Scientist: A phenylalanine on a helix offers its ring to a binder at this site on noranthrone monooxygenase from Clonostachys. The target sequence is: MGDISANIGTKAAAVIAGSFLSGAMMSISINAVPVMMDTITDSPQLLNQWARTFYYGIRTFPAISVTTALLYGYIALNRSVVKRPWGIYVAAGVTTLTMVPFTWIFMDPTNQRLFILGADVASAQVVELSEVQSLIQKWSWLHITRSLFPLLGAAIGMFATVNHH

The starting nanobody is: EVQLVESGGGLVQAGGSLRLFCAASGFTFDDLMLAWLRQAPGKRREWVALITVGGSLLYADSVKDRFTISRDNAKNTVSLQMNSLKPEDTAIYFCARFDPSFDFLWGQGTQVTVSS

Backbone model:
């Protein structure tokens, strides 16, 4: 059982989880994408590398984001029960979860194009390397942008924690 | 041995429906990309439906809103529900699985013939 009010450990866990999520996501755009773009000159192989990156990402990042949001929700409920300011922790959670509609609106069209190119390879169609590179570069910029939402959420949560909310 | 076996093809009247099945042996479907492709007489093979790595369903424009791809992990099968069939849909239909090297595993195909 936790305290009637959320303790400092739970607040720290939420901030750490959001910051870790942001860093893990950013590393894909900063390191993994440049590596694959610099070393792979075969369109099917480049598409495969991107698809594998996507595959491992969907198995880890949503779990961390849900955990982070649940931690902020728990903190907010505890603050609400004791009639203390709780809205800033809701703001941290909502900010973290903003990556979801960002994905639907801005990234899903690019994801779909990349998967269609994979299906074009399956149909023995020639897929231009420059087209794959352009889409992965666009994806990479959108992905690093998406990674900022959990970081901003963590900044909000840290501000609230340091100011004893 | 690793193989895919398509079934459910046949002759059907225009406007009718047909459901194709693809059974995997020697492996299980996992989170890799799965597709249905078709090859009409004298034409190149074209994809018609796919399940992406993320689980999203995508369709070629020519079959959108008429075909539905689905996966049954319990039976280790993938299926293609084809509704409102047109003579233009006449083709050999293939089930395909992508592997890490973007090599494709696919079967012998199943003939679908749509009569006027």
């Amino acid at each position: 059982m936790g305290d009637i009010s959320a303790n400092i450990g739970t607040k720290a866990a939420a901030v750490i989880a959001g910051s870790f999520l942001s860093g893990a996501m950013m590393s894909i755009s900063i390191n993994a994408v440049p590596v694959m773009m610099d070393t792979i000159t075969d369109s099917p192989q480049l598409l495969n590398q991107w698809a594998r990156t996507f595959y491992y990402g969907i198995r880890t990042f949503p779990a961390i984001s849900v955990t982070t949001a649940l931690l902020y929700g728990y903190i907010a409920l505890n603050r609400s029960v004791v009639k203390r300011p709780w809205g800033i922790y809701v703001a941290a959670g909502v900010t973290t979860l903003t990556m979801v509609p960002f994905t639907w609106i801005f990234m899903d069209p690019t994801n779909q194009r990349l998967f269609i190119l994979g299906a074009d390879v399956a149909s023995a169609q020639v897929v231009e390397l420059s087209e794959v590179q352009s889409l992965i570069q666009k994806w990479s910029w959108l992905h690093i942008t998406r990674s900022l939402f959990p970081l901003l959420g963590a900044a909000i949560g840290m501000f609230a924690t340091v100011n004893h909310h | 041995e690793v193989q895919l076996v398509e079934s459910g093809g046949g002759l059907v009247q225009a406007g009718g429906s047909l459901r194709l099945f693809c059974a995997a042996s020697g492996f299980t479907f996992d989170d890799l990309m799965l597709a249905w492709l078709r090859q009409a007489p004298g034409k190149r093979r074209e994809w018609v439906a796919l399940i992406t790595v993320g689980g999203s369903l995508l369709y070629a424009d020519s079959v959108k809103d008429r075909f539905t791809i689905s996966r049954d992990n319990a039976k280790n099968t993938v299926s293609l529900q084809m509704n409102s069939l047109k003579p233009e849909d006449t083709a050999i239909y293939f089930c395909a699985r992508f592997d890490p090297s973007f090599d494709f595993l696919w079967g012998q195909g199943t003939q679908v013939t749509v009569s006027s």

Colleague: Every structure and effect on binding here is computed by a prediction model, and none is measured. Numbering runs sequentially along each chain, without an antibody scheme. That ring is target F115, which the binder's CDR1 and CDR2 loops meet at the start. CDR3 reaches target N48 and R52, while framework residues cover target I116 through S123.

Scientist: What happens with L32->Q in CDR1, L58->T in CDR2 and P100->E in CDR3?

Colleague: Predicted binding is sharply reduced, and no reliable pose emerges. In the parent sequence, L58 rests against target Q112 and I116, and P100 against target R52. All three edits make nonpolar side chains polar, which may cost packing, but their effects cannot be separated.

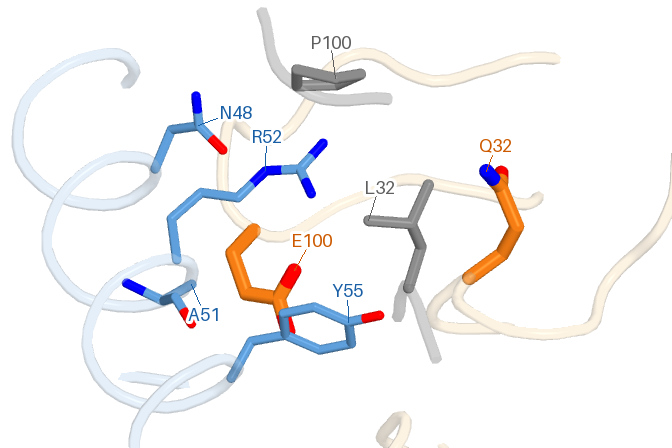
P100->E and L32->Q are overlaid on the earlier pose near target N48, R52 and Y55, with old side chains gray, new ones orange and target residues blue. Here and below, any dashes link polar atoms that lie close in one sampled model; the text goes by what most predictions agree on, which may be fewer bonds.

Scientist: And L50->G and G54->R in CDR2, with F102->I in CDR3?

Colleague: That step also falls far behind in the prediction, with no dependable placement. Binder F102 originally lies against target P44 and N48, while L50 and G54 only graze F115 and its neighbors. Arginine may be too large where glycine sits.

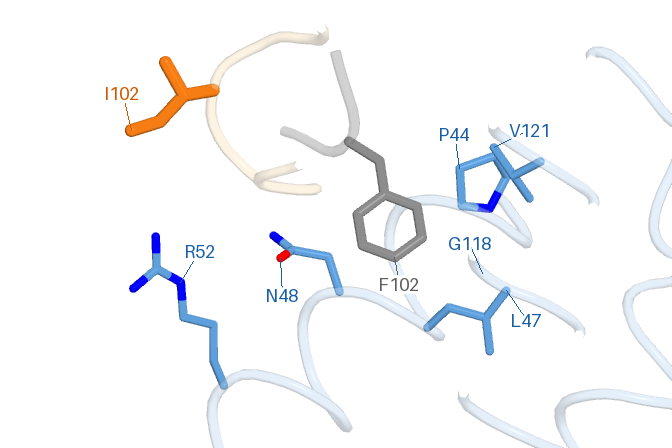
F102->I is overlaid on the earlier pose near target P44, L47 and N48.

Scientist: What about V53->P alone, in CDR2?

Colleague: Predicted binding is improved, and this becomes the parent sequence. Valine touches target F54, Y55 and F115, whereas proline keeps F54 and F115. With no contact added, the gain may come from proline stiffening the loop beside these rings.

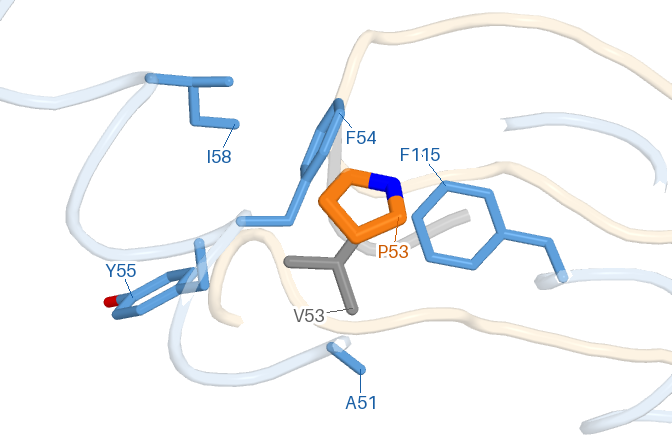
V53->P is shown with target F54, Y55 and F115.

Scientist: How do L32->V, G54->S and L58->Q fare?

Colleague: They come out behind in the prediction. Binder S54 and S56 gain hydrogen bonds to target D108 and Q112, respectively. However, Q58 keeps only target I116 of leucine's two partners, and V32 loses a faint touch on target Y55. The new bonds may not repay the cost of shedding water.

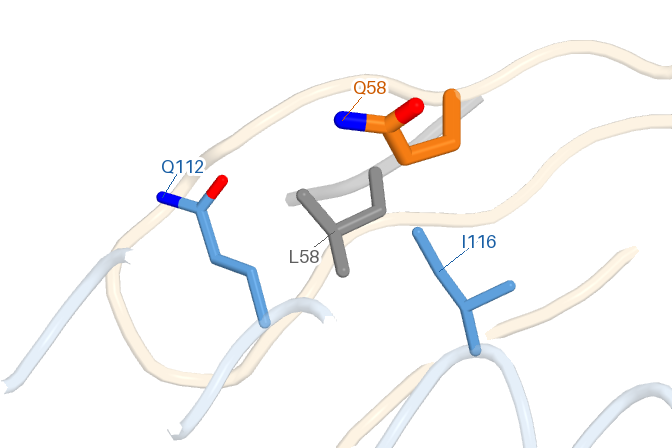
L58->Q is shown with target Q112 and I116.

Scientist: Suppose CDR3 takes F98->K, P100->L and G at position 102, that is, F102->G?

Colleague: Predicted binding is greatly improved, so all three are carried forward. Proline meets target R52, but L100 lies against both R52 and Y55 and bonds to R52 through its backbone. G102 gives up packing on target L47 and N48, and K98 moves from skimming target G118 to skimming N48. Binder D30 gains a hydrogen bond to target Y55, and binder L32 settles on target A51. Removing two rings may let the loops reseat, though no edit earns the credit alone.

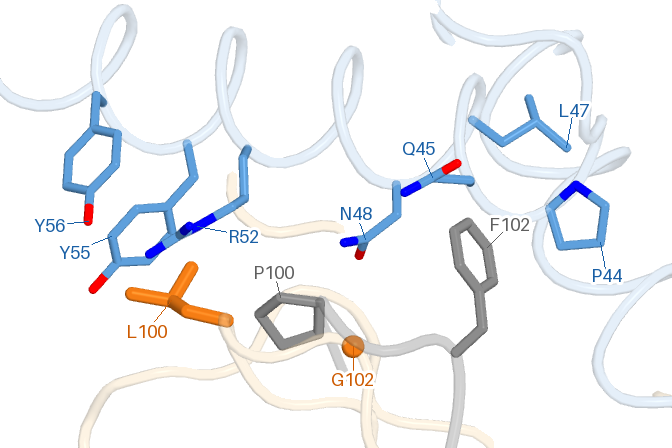
F102->G and P100->L are shown with target L47, N48, R52 and Y55.

Scientist: What do T52->W in CDR2, L58->N and L100->W do?

Colleague: The prediction puts them far behind, without a trustworthy pose. Binder T52 already fits against target F115, and L100 against target R52 and Y55, so tryptophans may overcrowd those spots. Asparagine also removes leucine's nonpolar surface beside target Q112.

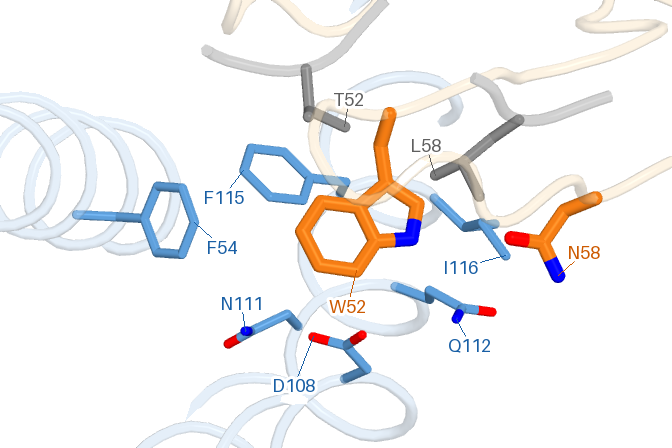
T52->W and L58->N are shown with target Q112, F115 and I116.

Scientist: And T52->V, L58->I and L100->P?

Colleague: Predicted binding is essentially unchanged, and the parent sequence stays. Valine, shaped like threonine, still meets target F115, and I58 adds target I116 to Q112. P100 shifts the backbone bond from target R52 to N48, and binder D30, P53 and position 100 all lose target Y55. Gains and losses may cancel.

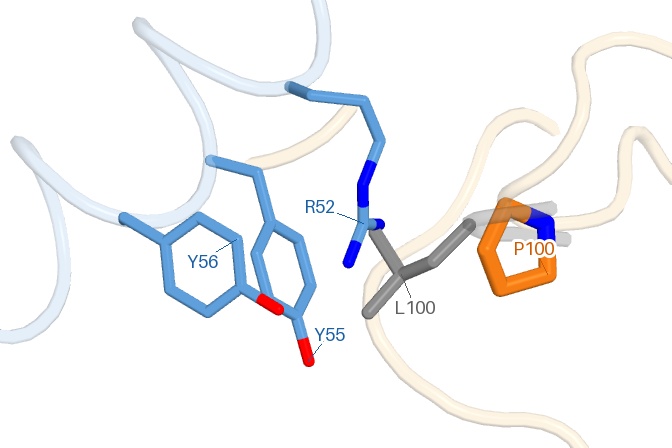
L100->P is shown with target R52, Y55 and Y56.

Scientist: How about P53->F, L58->Y and G102->L?

Colleague: Predicted binding is heavily reduced. The pose shifts, and F53 keeps target Y55 but loses F54 and F115. Y58 adds target F115 and L102 leans on target N48, yet binder D30 loses its bond to Y55. The added bulk plausibly pushes the loops out of place.

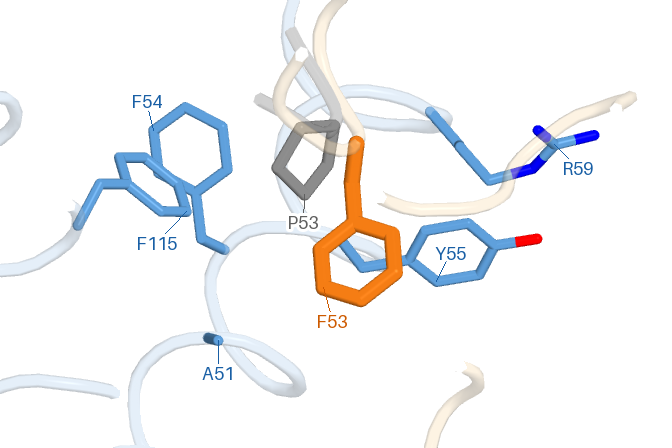
P53->F is shown with target F54, Y55 and F115.

Scientist: What comes of D30->E in CDR1, L50->Q and G102->D?

Colleague: This step trails badly in the prediction, and its pose is uncertain. Glutamate's extra length could disturb D30's bond to target Y55. The other edits put polar groups where the parent sequence brushes target F115, A119 and N48.

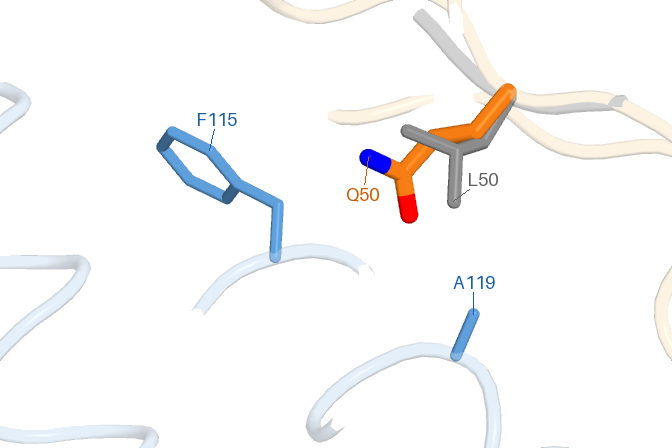
L50->Q is overlaid on the earlier pose beside target F115 and A119.

Scientist: And D30->Y, T52->N and L58->M?

Colleague: They come out level in the prediction and are not kept. Y30 loses the bond to target Y55, N52 retains target F115, and flexible M58 reaches F115 as well as Q112. Binder M33 also meets F115, so extra packing may offset the missing bond.

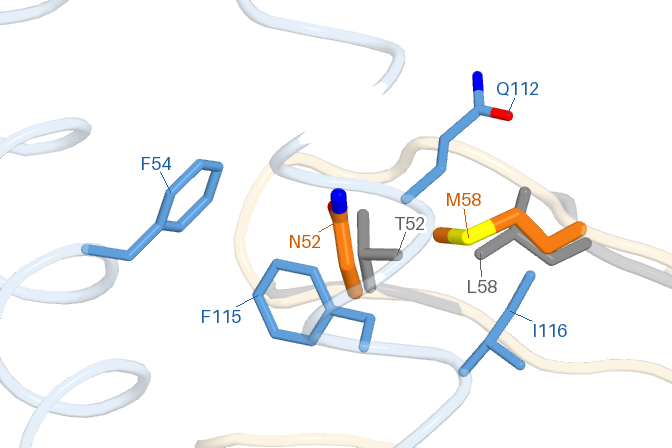
L58->M and T52->N are shown with target Q112 and F115.

Scientist: What about T28->I and F29->G in CDR1, with F104->I in CDR3?

Colleague: These come out ahead in the prediction and join the parent sequence. Binder position 28 makes no lasting contact either way, position 29 trades a light touch on target Y55 for one on R59, and I104 covers target A122 as phenylalanine does. Those contacts do not explain the gain.

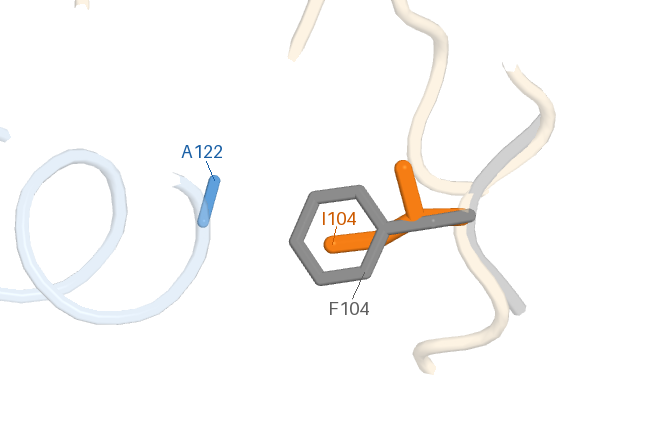
F104->I is shown with target A122.

Scientist: What does L58->E do alone?

Colleague: Predicted binding is strongly reduced. The binder takes a different pose, with E58 against target P109 instead of Q112. This isolated edit suggests that a negative charge is a poor substitute for leucine's nonpolar packing here.

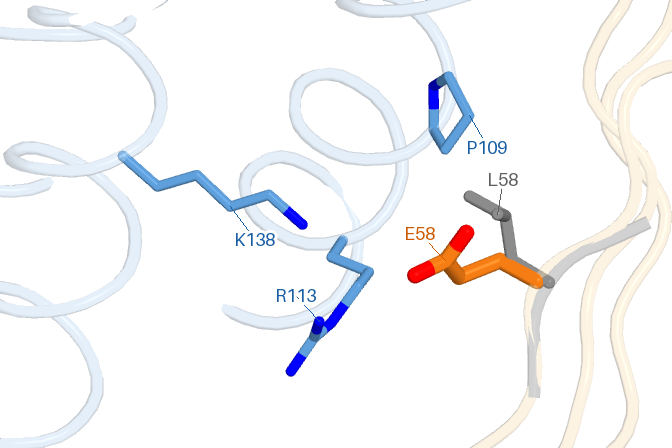
L58->E is shown near target P109, R113 and K138, with the old binder overlaid on the new pose.

Scientist: And L32->Y, G54->M and K98->L?

Colleague: They land far behind in the prediction. Binder L32 now nestles among target N48, A51 and R52, and tyrosine loses all three. L98 cannot make the hydrogen bond that K98 now gives target N48, and meets A122 instead. M54 gains packing on target F54 and W104, but binder P53 loses F54, suggesting displacement.

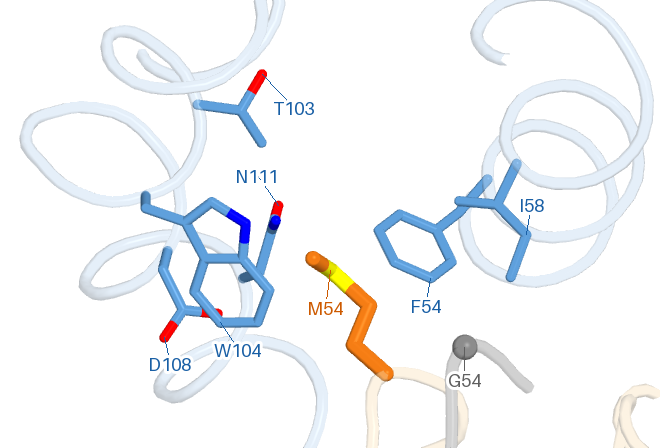
G54->M is shown with target F54, I58 and W104.

Scientist: How do D30->K, L100->I and I104->R compare?

Colleague: Predicted binding is much reduced. I100 keeps leucine's contacts and adds target Y56. However, K30 loses the bond to target Y55, and R104 only skims target V121 and A122. A charge probably suits that nonpolar patch less well than isoleucine.

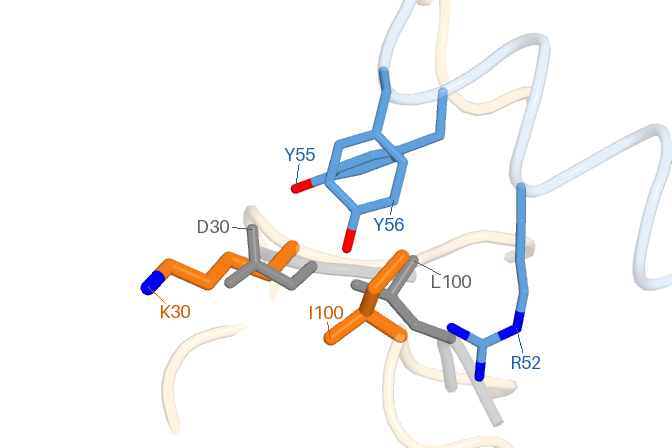
L100->I and D30->K are shown with target R52, Y55 and Y56.

Scientist: What of L50->F, T52->Y and L100->W?

Colleague: The prediction again shows a large loss, although each ring adds contacts. F50 covers target A119 and A122, Y52 bonds to target F115's backbone, and W100 spreads over target A51, R52 and Y55. But the pose shifts, binder L32 leaves target N48 and A51, and D30's bond disappears. The rings seem to disrupt the existing fit.

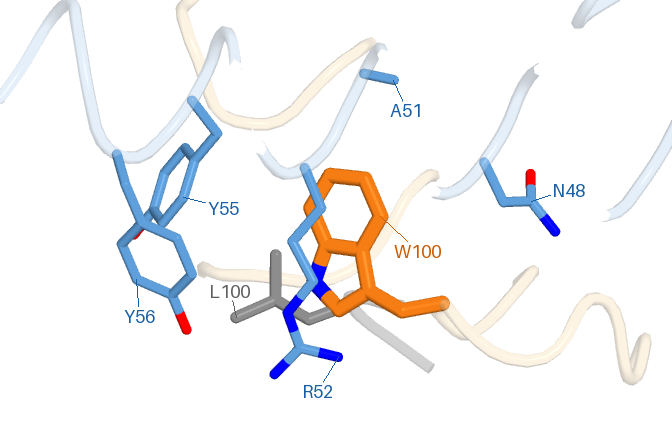
L100->W is shown with target A51, R52 and Y55.

Scientist: And S101->Y alone, in CDR3?

Colleague: Predicted binding is about unchanged, so serine stays. Tyrosine rests on target R52, which serine hardly reaches. There appears to be room for a ring here, but little reward.

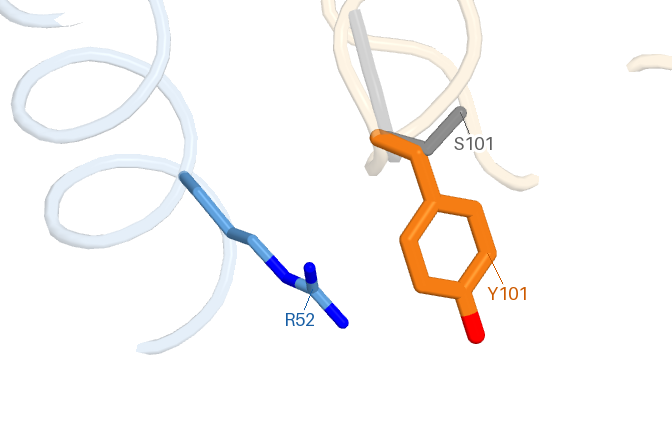
S101->Y is shown with target R52.

Scientist: What happens with L32->H, P53->L and I104->V?

Colleague: This step comes out behind in the prediction. H32 loses leucine's three partners, and the shorter V104 no longer holds target A122. L53 keeps the three target rings and adds A51, but lacks proline's backbone bond to target R59.

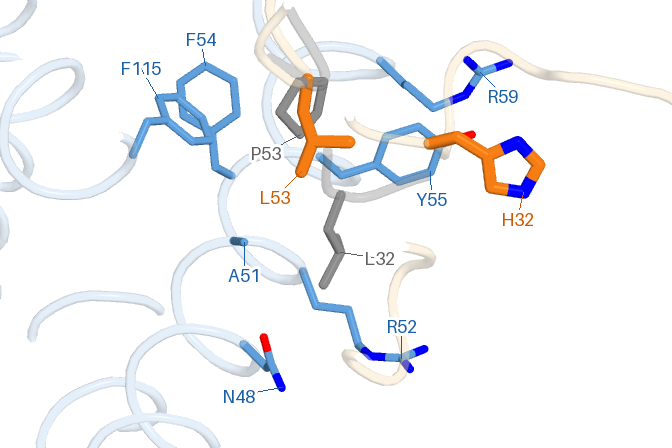
P53->L and L32->H are shown with target A51, F54, Y55 and R59.

Scientist: Which design is best overall?

Colleague: The one carrying V53->P, F98->K, P100->L, F102->G, T28->I, F29->G and F104->I. Its predicted binding is greatly improved over the start, and its interface is modelled confidently. Its sequence is: EVQLVESGGGLVQAGGSLRLFCAASGFIGDDLMLAWLRQAPGKRREWVALITPGGSLLYADSVKDRFTISRDNAKNTVSLQMNSLKPEDTAIYFCARKDLSGDILWGQGTQVTVSS

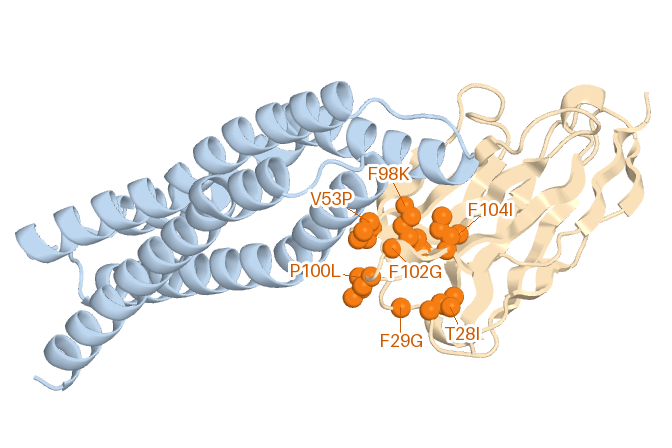
The final complex has the target pale blue, the binder pale orange and the changed side chains as orange spheres.

Scientist: So what does this target want from a binder?

Colleague: The predictions favor compact packing on its helices. In CDR2, that means proline at binder 53 against target F54, Y55 and F115, a modest side chain at 52, and leucine or a similar flexible or branched nonpolar residue at 58 beside target Q112. Binder L32 and L100 cover the target's N48 to Y55 stretch, supported by hydrogen bonds from D30 and K98, though D30's can be traded. Binder M33, L37 and I104 cover target A119 and A122, while W47, never edited, packs on target I116 and A119 and bonds to D120 and S123.

The clearest thing to avoid is glutamate at binder 58. Evidence from combined edits also argues against large rings at binder 50, 52, 53 and 100, a charge at 104, and replacing L32, G54 or G102. Extra contacts bring no predicted benefit when they dislodge the existing fit.